The binder covered a patch of the chemotaxis protein CheX, from a Deltaproteobacteria bacterium, where two helices and their adjoining loops presented nonpolar side chains, exposed backbone and several acidic residues. It was a 79-residue minibinder that met this surface mainly through helices 1 and 3. All structures and binding outcomes below were computed from modelled interfaces, not measured.

Target sequence: MIDEIEKKAIAVIAQVFETMFFTPVAVQQGESEDLYSPIKSFSAFLRGEIGFEGKHCGTLILSVPVELAKTMASNFMGLEEESASDSQAVDMVNELCNMICGNLFSQLDKKTVWNLTIPQTREVSGQAMDAGNGDQAMSVRFNAEGYPVQLQIQFTPAA

Starting binder: MRELSEDEEAERLQEAVEQRLSRYEVSDEDRDEREFFVAALFLIIELLANVDDEEERRELYKMLRDLMKEFRKKFRKKR

Folding the sequences together gives this model.
Amino acid sequence: MIDEIEKKAIAVIAQVFETMFFTPVAVQQGESEDLYSPIKSFSAFLRGEIGFEGKHCGTLILSVPVELAKTMASNFMGLEEESASDSQAVDMVNELCNMICGNLFSQLDKKTVWNLTIPQTREVSGQAMDAGNGDQAMSVRFNAEGYPVQLQIQFTPAA
Amino acid sequence: MRELSEDEEAERLQEAVEQRLSRYEVSDEDRDEREFFVAALFLIIELLANVDDEEERRELYKMLRDLMKEFRKKFRKKR
């Protein structure tokens, strides 16, 4: 059920951001009016994609601002603030895709062996974050202390 | 088991912090200062487990991030 998967995905991404980056996130509802952490505008995003195969097949897509990805990479690697390279930021988003996808589907069905592809991440413009018009897709937007983050999951029909 | 889930979340945060700290060398010369940072970090985590206010939670997470940043400046990473 897509609604159950959506609820678990929200919980997983929140856990990953809190435990890996010590950053709380909130689901963005309509125009976010978080007075303490209002959403900022960004022109460039990293879009990470990872495929999954098991009882369900599809693609998980994570979009984060380049600035946030660099901050997360620097913190995760123990570098100076915002000193991560573009390639290190890409590696960070790939790792996030692995962590979120792996945790999500292992929680959905512990008895299923889930096969994940090697994640791939590319830079996109900020306006490419509008997402998911298919019935076999879900999309959730988050506010990570002012950074817009988007998670999408697209399911493919079983063969 | 709602109570276990809340305790599990706090425990996960403590484990994540411990794993981050394990990346740094432990030397006898720095032991007291390192233990001070560790105690401060775990105090913040305990406060997070007991705070309901979202603004206070955000402030505590910021303190945690800032203290981890100071830790990184003072201690040497393992090779």
């Amino acid at each position: 059920m897509i609604d159950e998967i959506e609820k678990k995905a929200i919980a997983v991404i929140a856990q990953v951001f809190e435990t890996m980056f010590f950053t709380p996130v909130a689901v963005q509802q309509g125009e976010s009016e978080d007075l303490y952490s209002p959403i900022k505008s960004f022109s460039a995003f990293l879009r990470g994609e990872i495929g999954f195969e098991g009882k369900h097949c599809g693609t998980l897509i994570l979009s984060v601002p380049v600035e946030l990805a660099k901050t997360m990479a620097s913190n995760f690697m123990g570098l100076e603030e915002e000193s991560a390279s573009d390639s290190q930021a890409v590696d960070m988003v790939n790792e996030l895709c692995n962590m979120i996808c792996g945790n999500l589907f292992s929680q959905l069905d512990k008895k299923t062996v889930w096969n994940l592809t090697i994640p791939q991440t590319r830079e996109v413009s900020g306006q490419a974050m509008d997402a998911g018009n298919g019935d076999q897709a879900m999309s959730v937007r988050f506010n990570a202390e002012g950074y817009p983050v988007q998670l999408q999951i697209q399911f493919t029909p079983a063969a | 088991m709602r109570e276990l889930s809340e305790d599990e979340e706090a425990e996960r945060l403590q484990e994540a912090v411990e794993q981050r700290l394990s990346r740094y060398e432990v030397s006898d010369e720095d032991r007291d200062e390192r233990e001070f940072f560790v105690a401060a970090l775990f105090l913040i985590i305990e406060l997070l487990a007991n705070v309901d206010d979202e603004e206070e939670r955000r402030e505590l997470y910021k303190m945690l991030r800032d203290l981890m940043k100071e830790f990184r400046k003072k201690f040497r990473k393992k090779r």

Each step altered the current lead, initially the starting binder, and was compared with it. Substitutions always refer to the binder.

## Step 1: L13I/K69Q

L13, in helix 1, rested against target F22, while K69, in helix 3, had no stable partner. The variant ranked better and became the current lead. I13 reached both T19 and F22 on the target, and binder A16 also met F22; Q69 made no lasting contact. Isoleucine's branched shape may have fitted better, though the substitutions were not separated.

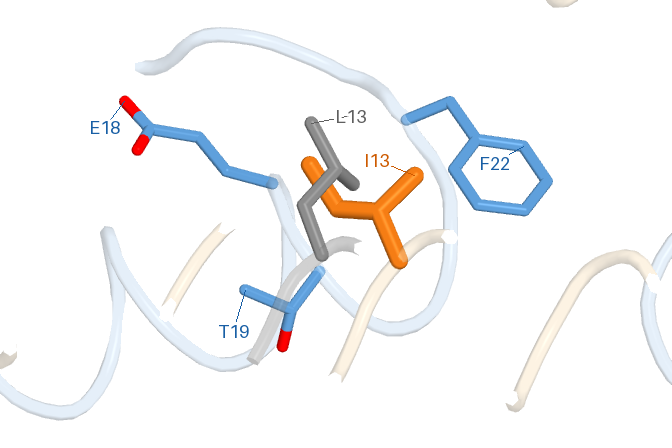
L13I beside target E18, T19 and F22, with the old side chain gray, the new one orange and target residues blue. In every panel, a dashed line is a polar contact in that particular model; the description keeps to bonds found in a majority of the models.

## Step 2: L64A

L64, in helix 3, lay against target F22. Alanine here was predicted to diminish binding sharply, and no reliable pose emerged. Shortening the side chain probably removed nonpolar cover from the aromatic ring.

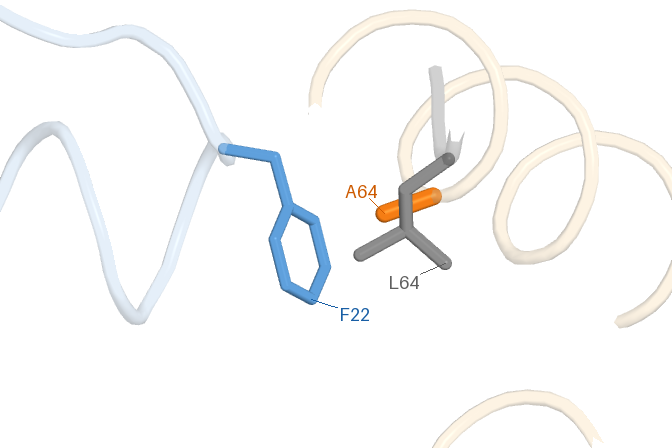
L64A beside target F22.

## Step 3: V17M

V17 met target F22 from helix 1. Methionine ranked far worse, leaving the binder without a convincing placement. Although also hydrophobic, it may have been too long for the space valine occupied.

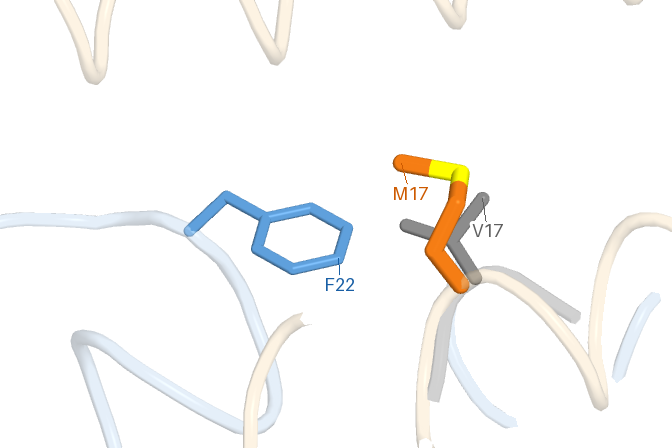
V17M beside target F22.

## Step 4: I13Y/K77S

I13 touched target T19 and F22, and binder loop residue K77 hydrogen-bonded to the backbone of target G78. The calculation strongly disfavored the pair and found no dependable pose. Tyrosine may have crowded F22, although losing the lysine could also have mattered.

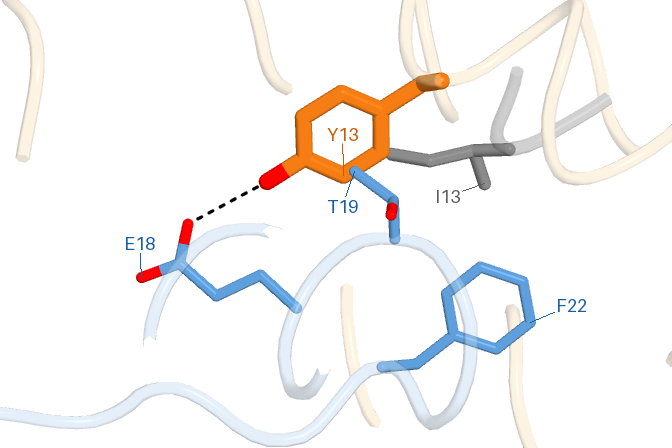
I13Y with target E18, T19 and F22.

## Step 5: R72Y

R72, in helix 3, hydrogen-bonded to target N75 and lay against G78. The tyrosine variant was predicted to bind much more tightly and became the current lead. Y72 spread across target G78, L79 and E80. Binder R20 and Y24 also engaged G78, K77 let go of it, and binder E3 formed a salt bridge with target K8. A flat ring probably suited this loop because glycine leaves the backbone accessible.

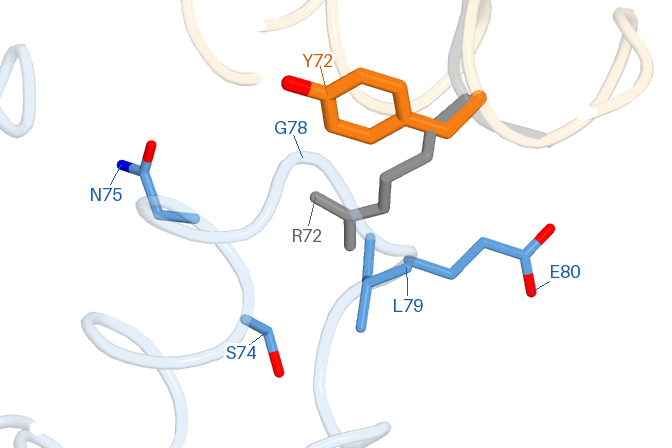
R72Y with target S74, N75, G78, L79 and E80.

## Step 6: R20Y/R23G

Both arginines sat in helix 1. R20 hydrogen-bonded to target M20 and N75 and touched F22, F76 and G78; R23 bonded to the backbone of target F76 and M77. Replacing them ranked far worse, with no trustworthy pose. Arginine's reach and hydrogen-bond donors suit exposed carbonyls, and these replacements probably could not supply the same bonds.

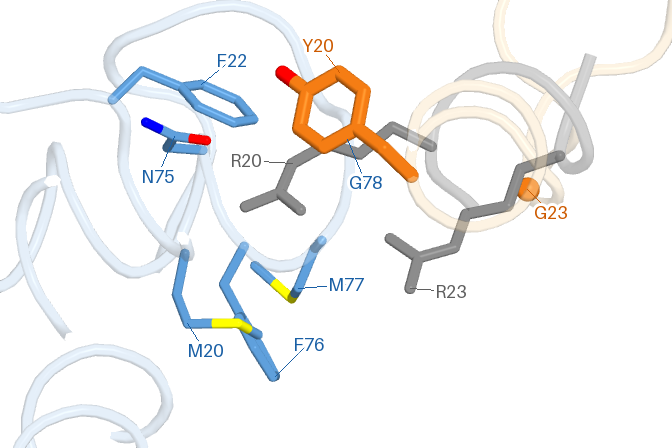
R20Y/R23G laid onto the earlier pose, with target M20, F22, N75 and F76 to G78.

## Step 7: E9Q/R23K/Y24T/K73Q

E9 touched target T19 and sat near the like-charged E18. R23 bonded to the backbone of target F76 and M77, Y24 bonded to that of G78, and K73 touched target E80. The variant was predicted to bind more weakly. Q9 hydrogen-bonded to E18, but K23 kept only the F76 bond, and T24 and Q73 had no steady partners. Losses around the target loop may have outweighed the relief of charge repulsion.

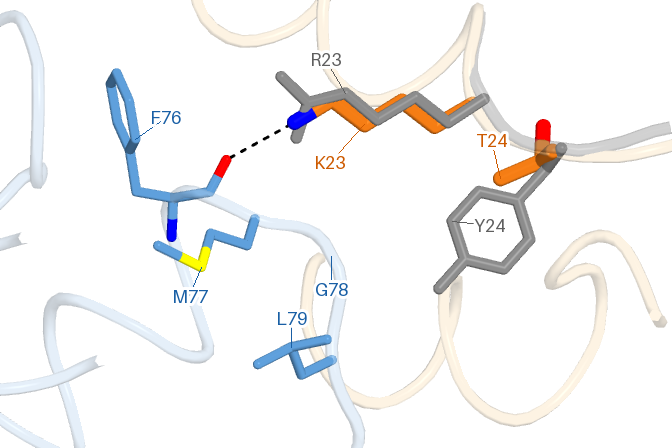
R23K/Y24T with target F76, M77, G78 and L79.

## Step 8: R12T/E55Q/Y61N/Y72L

R12 touched target T19, and E55 hydrogen-bonded to target Y36. Y61 bonded to target E18 and covered F22 and P24, while Y72 lay along target G78 to E80. The set was heavily disfavored and could not be placed reliably. Removing both aromatic rings plausibly cost packing, but no single substitution could be blamed.

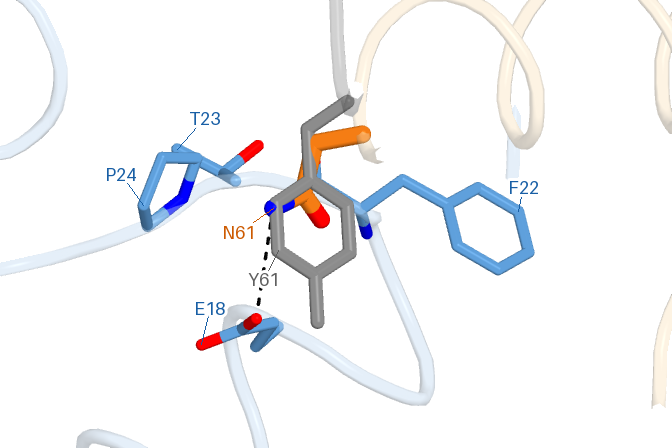
Y61N with target E18, F22, T23 and P24.

## Step 9: A16L/R57A/R58H/Q69E

A16 touched target F22, R57 grazed target E18, and R58 contacted target P24 and Y36 while forming a salt bridge with D34. Q69 now bonded to the backbone of target L79 and E81. Predicted binding fell steeply, and the pose was unresolved. Leucine may have crowded F22, and the charge changes may have suited this acidic surface poorly.

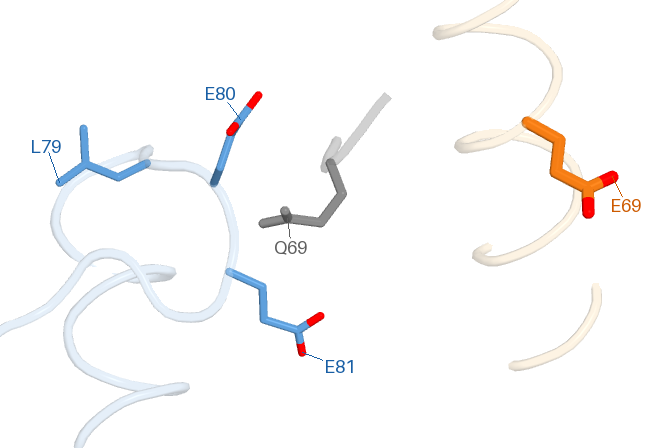
Q69E laid onto the earlier pose, with target L79, E80 and E81.

## Step 10: L4Q/L64M/R65S/Y72F

L4 touched target Q15, L64 touched F22, and Y72 covered the G78 loop. R65 lay against target F22, bonded to its backbone and paired with E145. The variant ranked far worse and adopted a different pose. M64 moved to target M20 and F76, S65 bonded to Q15 and N103, F72 met T19, and Q4 lacked a partner. Losing R65's anchoring may have contributed to the shift.

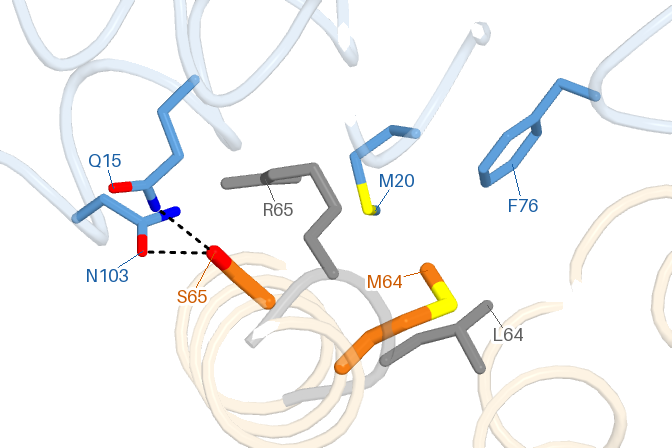
R65S/L64M, with the old binder laid onto the new pose, near target Q15, M20, F76 and N103.

## Step 11: L4T/I13T/V17F/R23N

L4 contacted target Q15, I13 and V17 flanked target F22, and R23 bonded to the backbone of target F76 and M77. The calculation strongly disfavored this combination and gave no credible pose. As with methionine earlier, a larger residue at 17 may not have fitted, though the other substitutions confounded that reading.

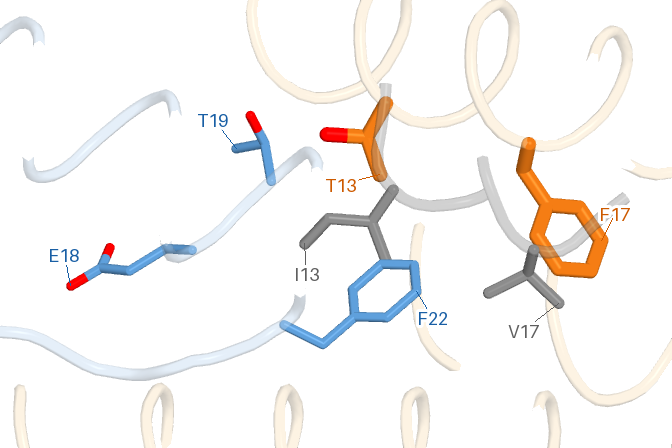
I13T/V17F with target E18, T19 and F22.

## Step 12: I13L

I13 rested on target T19 and F22. Restoring the original leucine was predicted to weaken binding greatly. L13 touched the same residues, while binder R20 and Q69 lost contacts with the target's G78 to E80 loop and Y72 and R76 gained others nearby. The contacts did not readily explain so large a drop, but this isolated change supported a preference for isoleucine's shape.

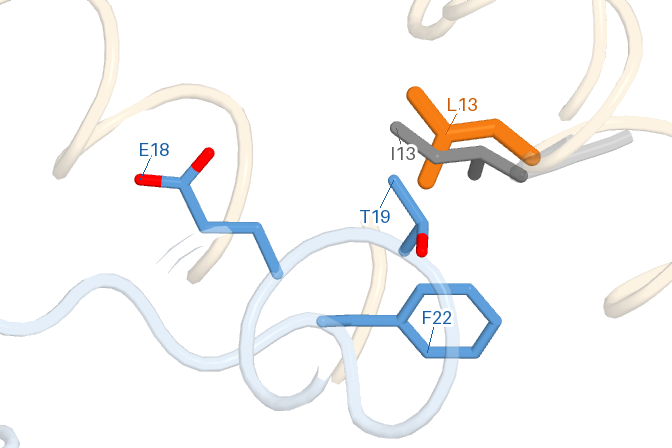
I13L with target E18, T19 and F22.

## Step 13: R12Y

R12, in helix 1, lay against target T19. Tyrosine ranked worse. It kept that contact, but the bridge from binder E3 to target K8 disappeared, as did Y72's contact with target E80, while hydrogen bonds formed to target S37 and N75. The cause was unclear; losing positive charge near an acidic surface was one possibility.

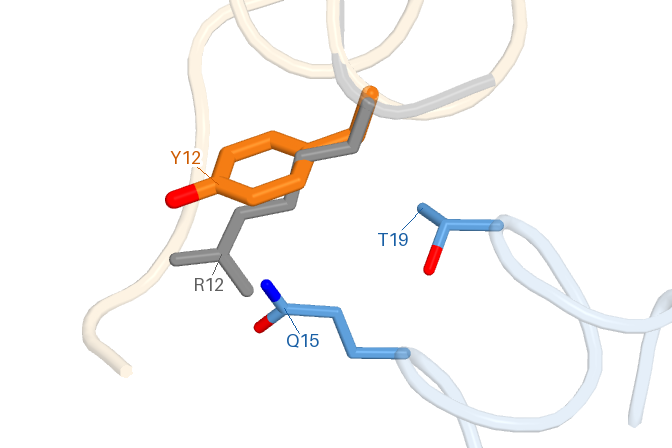
R12Y with target Q15 and T19.

## Step 14: R58K/K73P

In helix 3, R58 contacted target P24, Y36 and D34, and K73 touched target E80. The pair was predicted to bind far more weakly, with no settled pose. Lysine preserved the charge at 58, whereas proline lacks a backbone NH and may have distorted the helix beside Y72.

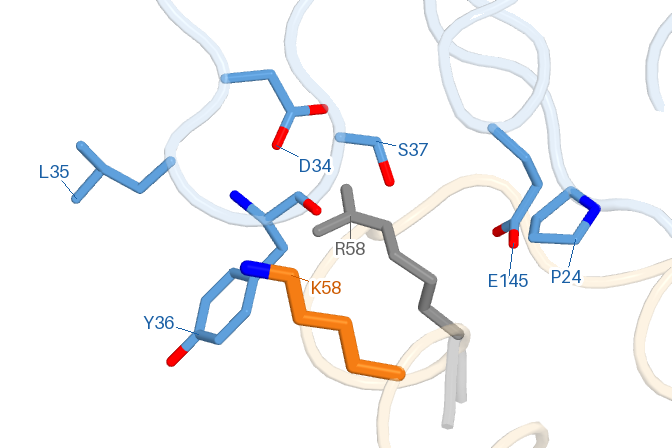
R58K laid onto the earlier pose, with target P24, D34 to S37 and E145.

## Step 15: R20K/M68G

R20 hydrogen-bonded to target M20 and N75, and M68 leaned on target F22 from helix 3. The variant ranked far worse and had no reliable placement. Lysine may not have reproduced arginine's spread of hydrogen bonds, while glycine removed nonpolar surface and could have loosened the helix.

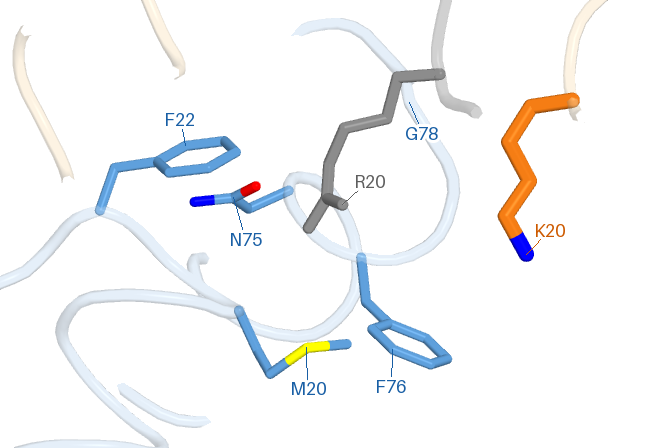
R20K laid onto the earlier pose, with target M20, F22, N75, F76 and G78.

## Step 16: R2S/A16T/Y61F/D66E

R2 and D66 had no steady partners. A16 touched target F22, and Y61 covered target E18, F22 and P24, with a hydrogen bond to E18. The set was predicted to boost binding and became the current lead. T16 bonded to the backbone of target T19 and touched M20 and F22. F61 kept the ring contacts without the hydrogen bond, binder R57 formed a salt bridge with E18, and S2 and E66 remained unengaged. Threonine's added contacts were a plausible but unisolated source of the gain.

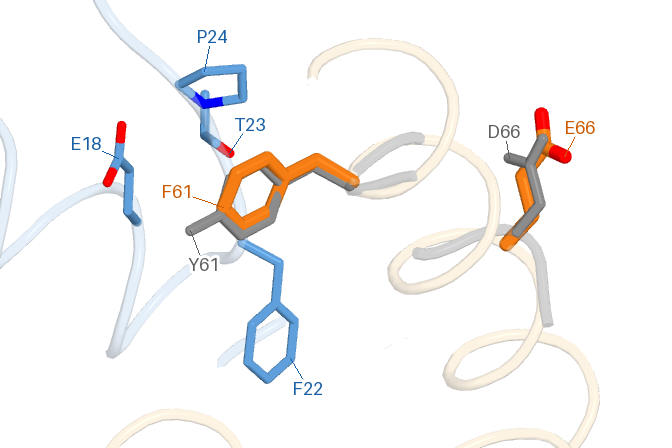
Y61F/D66E with target E18, F22, T23 and P24.

## Step 17: L4M/R12Y/F61K/Q69A

L4 touched target Q15, R12 touched T19, F61 covered E18, F22 and P24, and Q69 only brushed the loop region around target E80. The calculation disfavored the variant by a wide margin. M4 and Y12 kept their partners, and A69 had none. K61 paired with E18 but left F22, and binder R57 lost its E18 bridge. The new salt bridge probably could not replace the ring, although R12Y had also ranked worse alone.

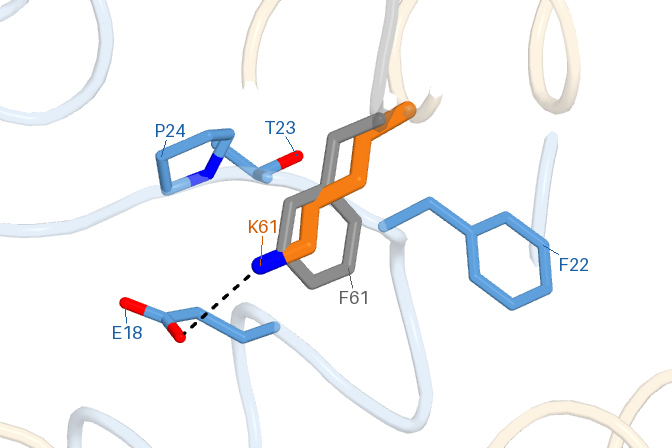
F61K with target E18, F22, T23 and P24.

## Step 18: M1S/R58A

M1 grazed target A11, while R58 contacted target P24 and Y36 and paired with D34. The variant ranked about the same and was not carried forward. S1 brushed target A14, and A58 only skimmed P24 and E145. R58's contacts therefore seemed dispensable, pointing toward proline as the likelier problem in step 14.

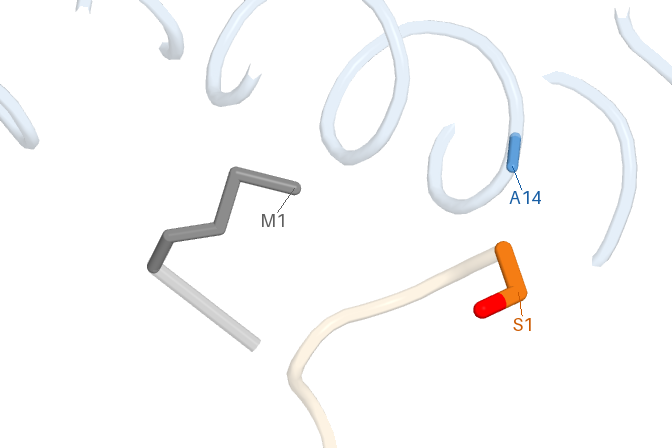
M1S near target A14, with the old binder laid onto the new pose.

## Step 19: Y24F/K77L

Both residues lay in binder loops, Y24 just reaching target G78 and K77 lacking a stable partner. Predicted binding was essentially unchanged, and the current lead stayed. F24 settled against G78, and L77 brushed target M77 to L79. Binder Q69, Y72 and K73 gained contacts with this target loop while R76 lost its own, so the changes may have cancelled out.

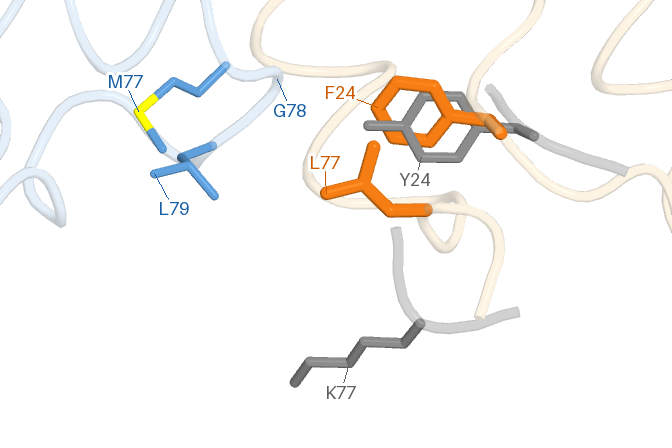
Y24F/K77L with target M77, G78 and L79.

## The final design and what the target favors

The best design came from step 16 and carried R2S/L13I/A16T/Y61F/D66E/K69Q/R72Y. It ranked far better than the start, with a confidently modelled interface.

Final binder: MSELSEDEEAERIQETVEQRLSRYEVSDEDRDEREFFVAALFLIIELLANVDDEEERRELFKMLRELMQEFYKKFRKKR

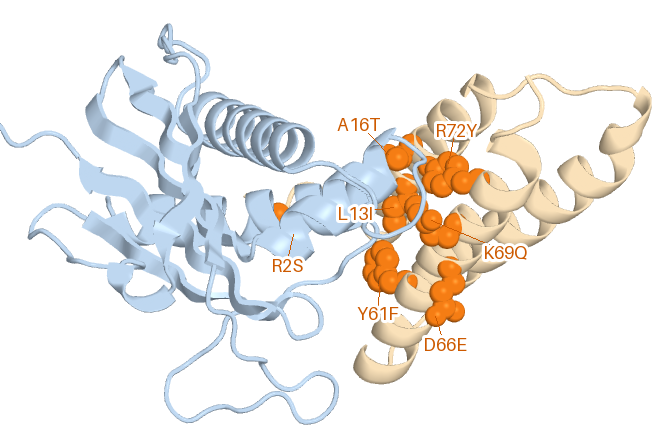
The final complex, with the target pale blue, the binder pale orange and side chains differing from the start as orange spheres.

The predictions favored a close-fitting, largely nonpolar enclosure for target F22, built from binder I13, T16, V17, F61 and L64, with R65 bonding to its backbone. Single substitutions supported isoleucine at 13, valine at 17 and leucine at 64. Support for threonine at 16 and an aromatic ring at 61 came only from combined changes.

The other anchor was the target stretch from N75 to E80, where tyrosine at binder position 72 was strongly favored over arginine. Arginines at 20 and 23 supplied hydrogen bonds nearby, and every variant replacing either ranked lower, though always with other substitutions present. Arginine was also preferred to tyrosine at 12, whereas positions 1, 24, 58 and 77 tolerated some change.

The calculations argued against lengthening V17, shortening L64 or swapping I13 for leucine. More tentatively, they disfavored trading an aromatic ring for a salt bridge and putting proline or glycine into helix 3.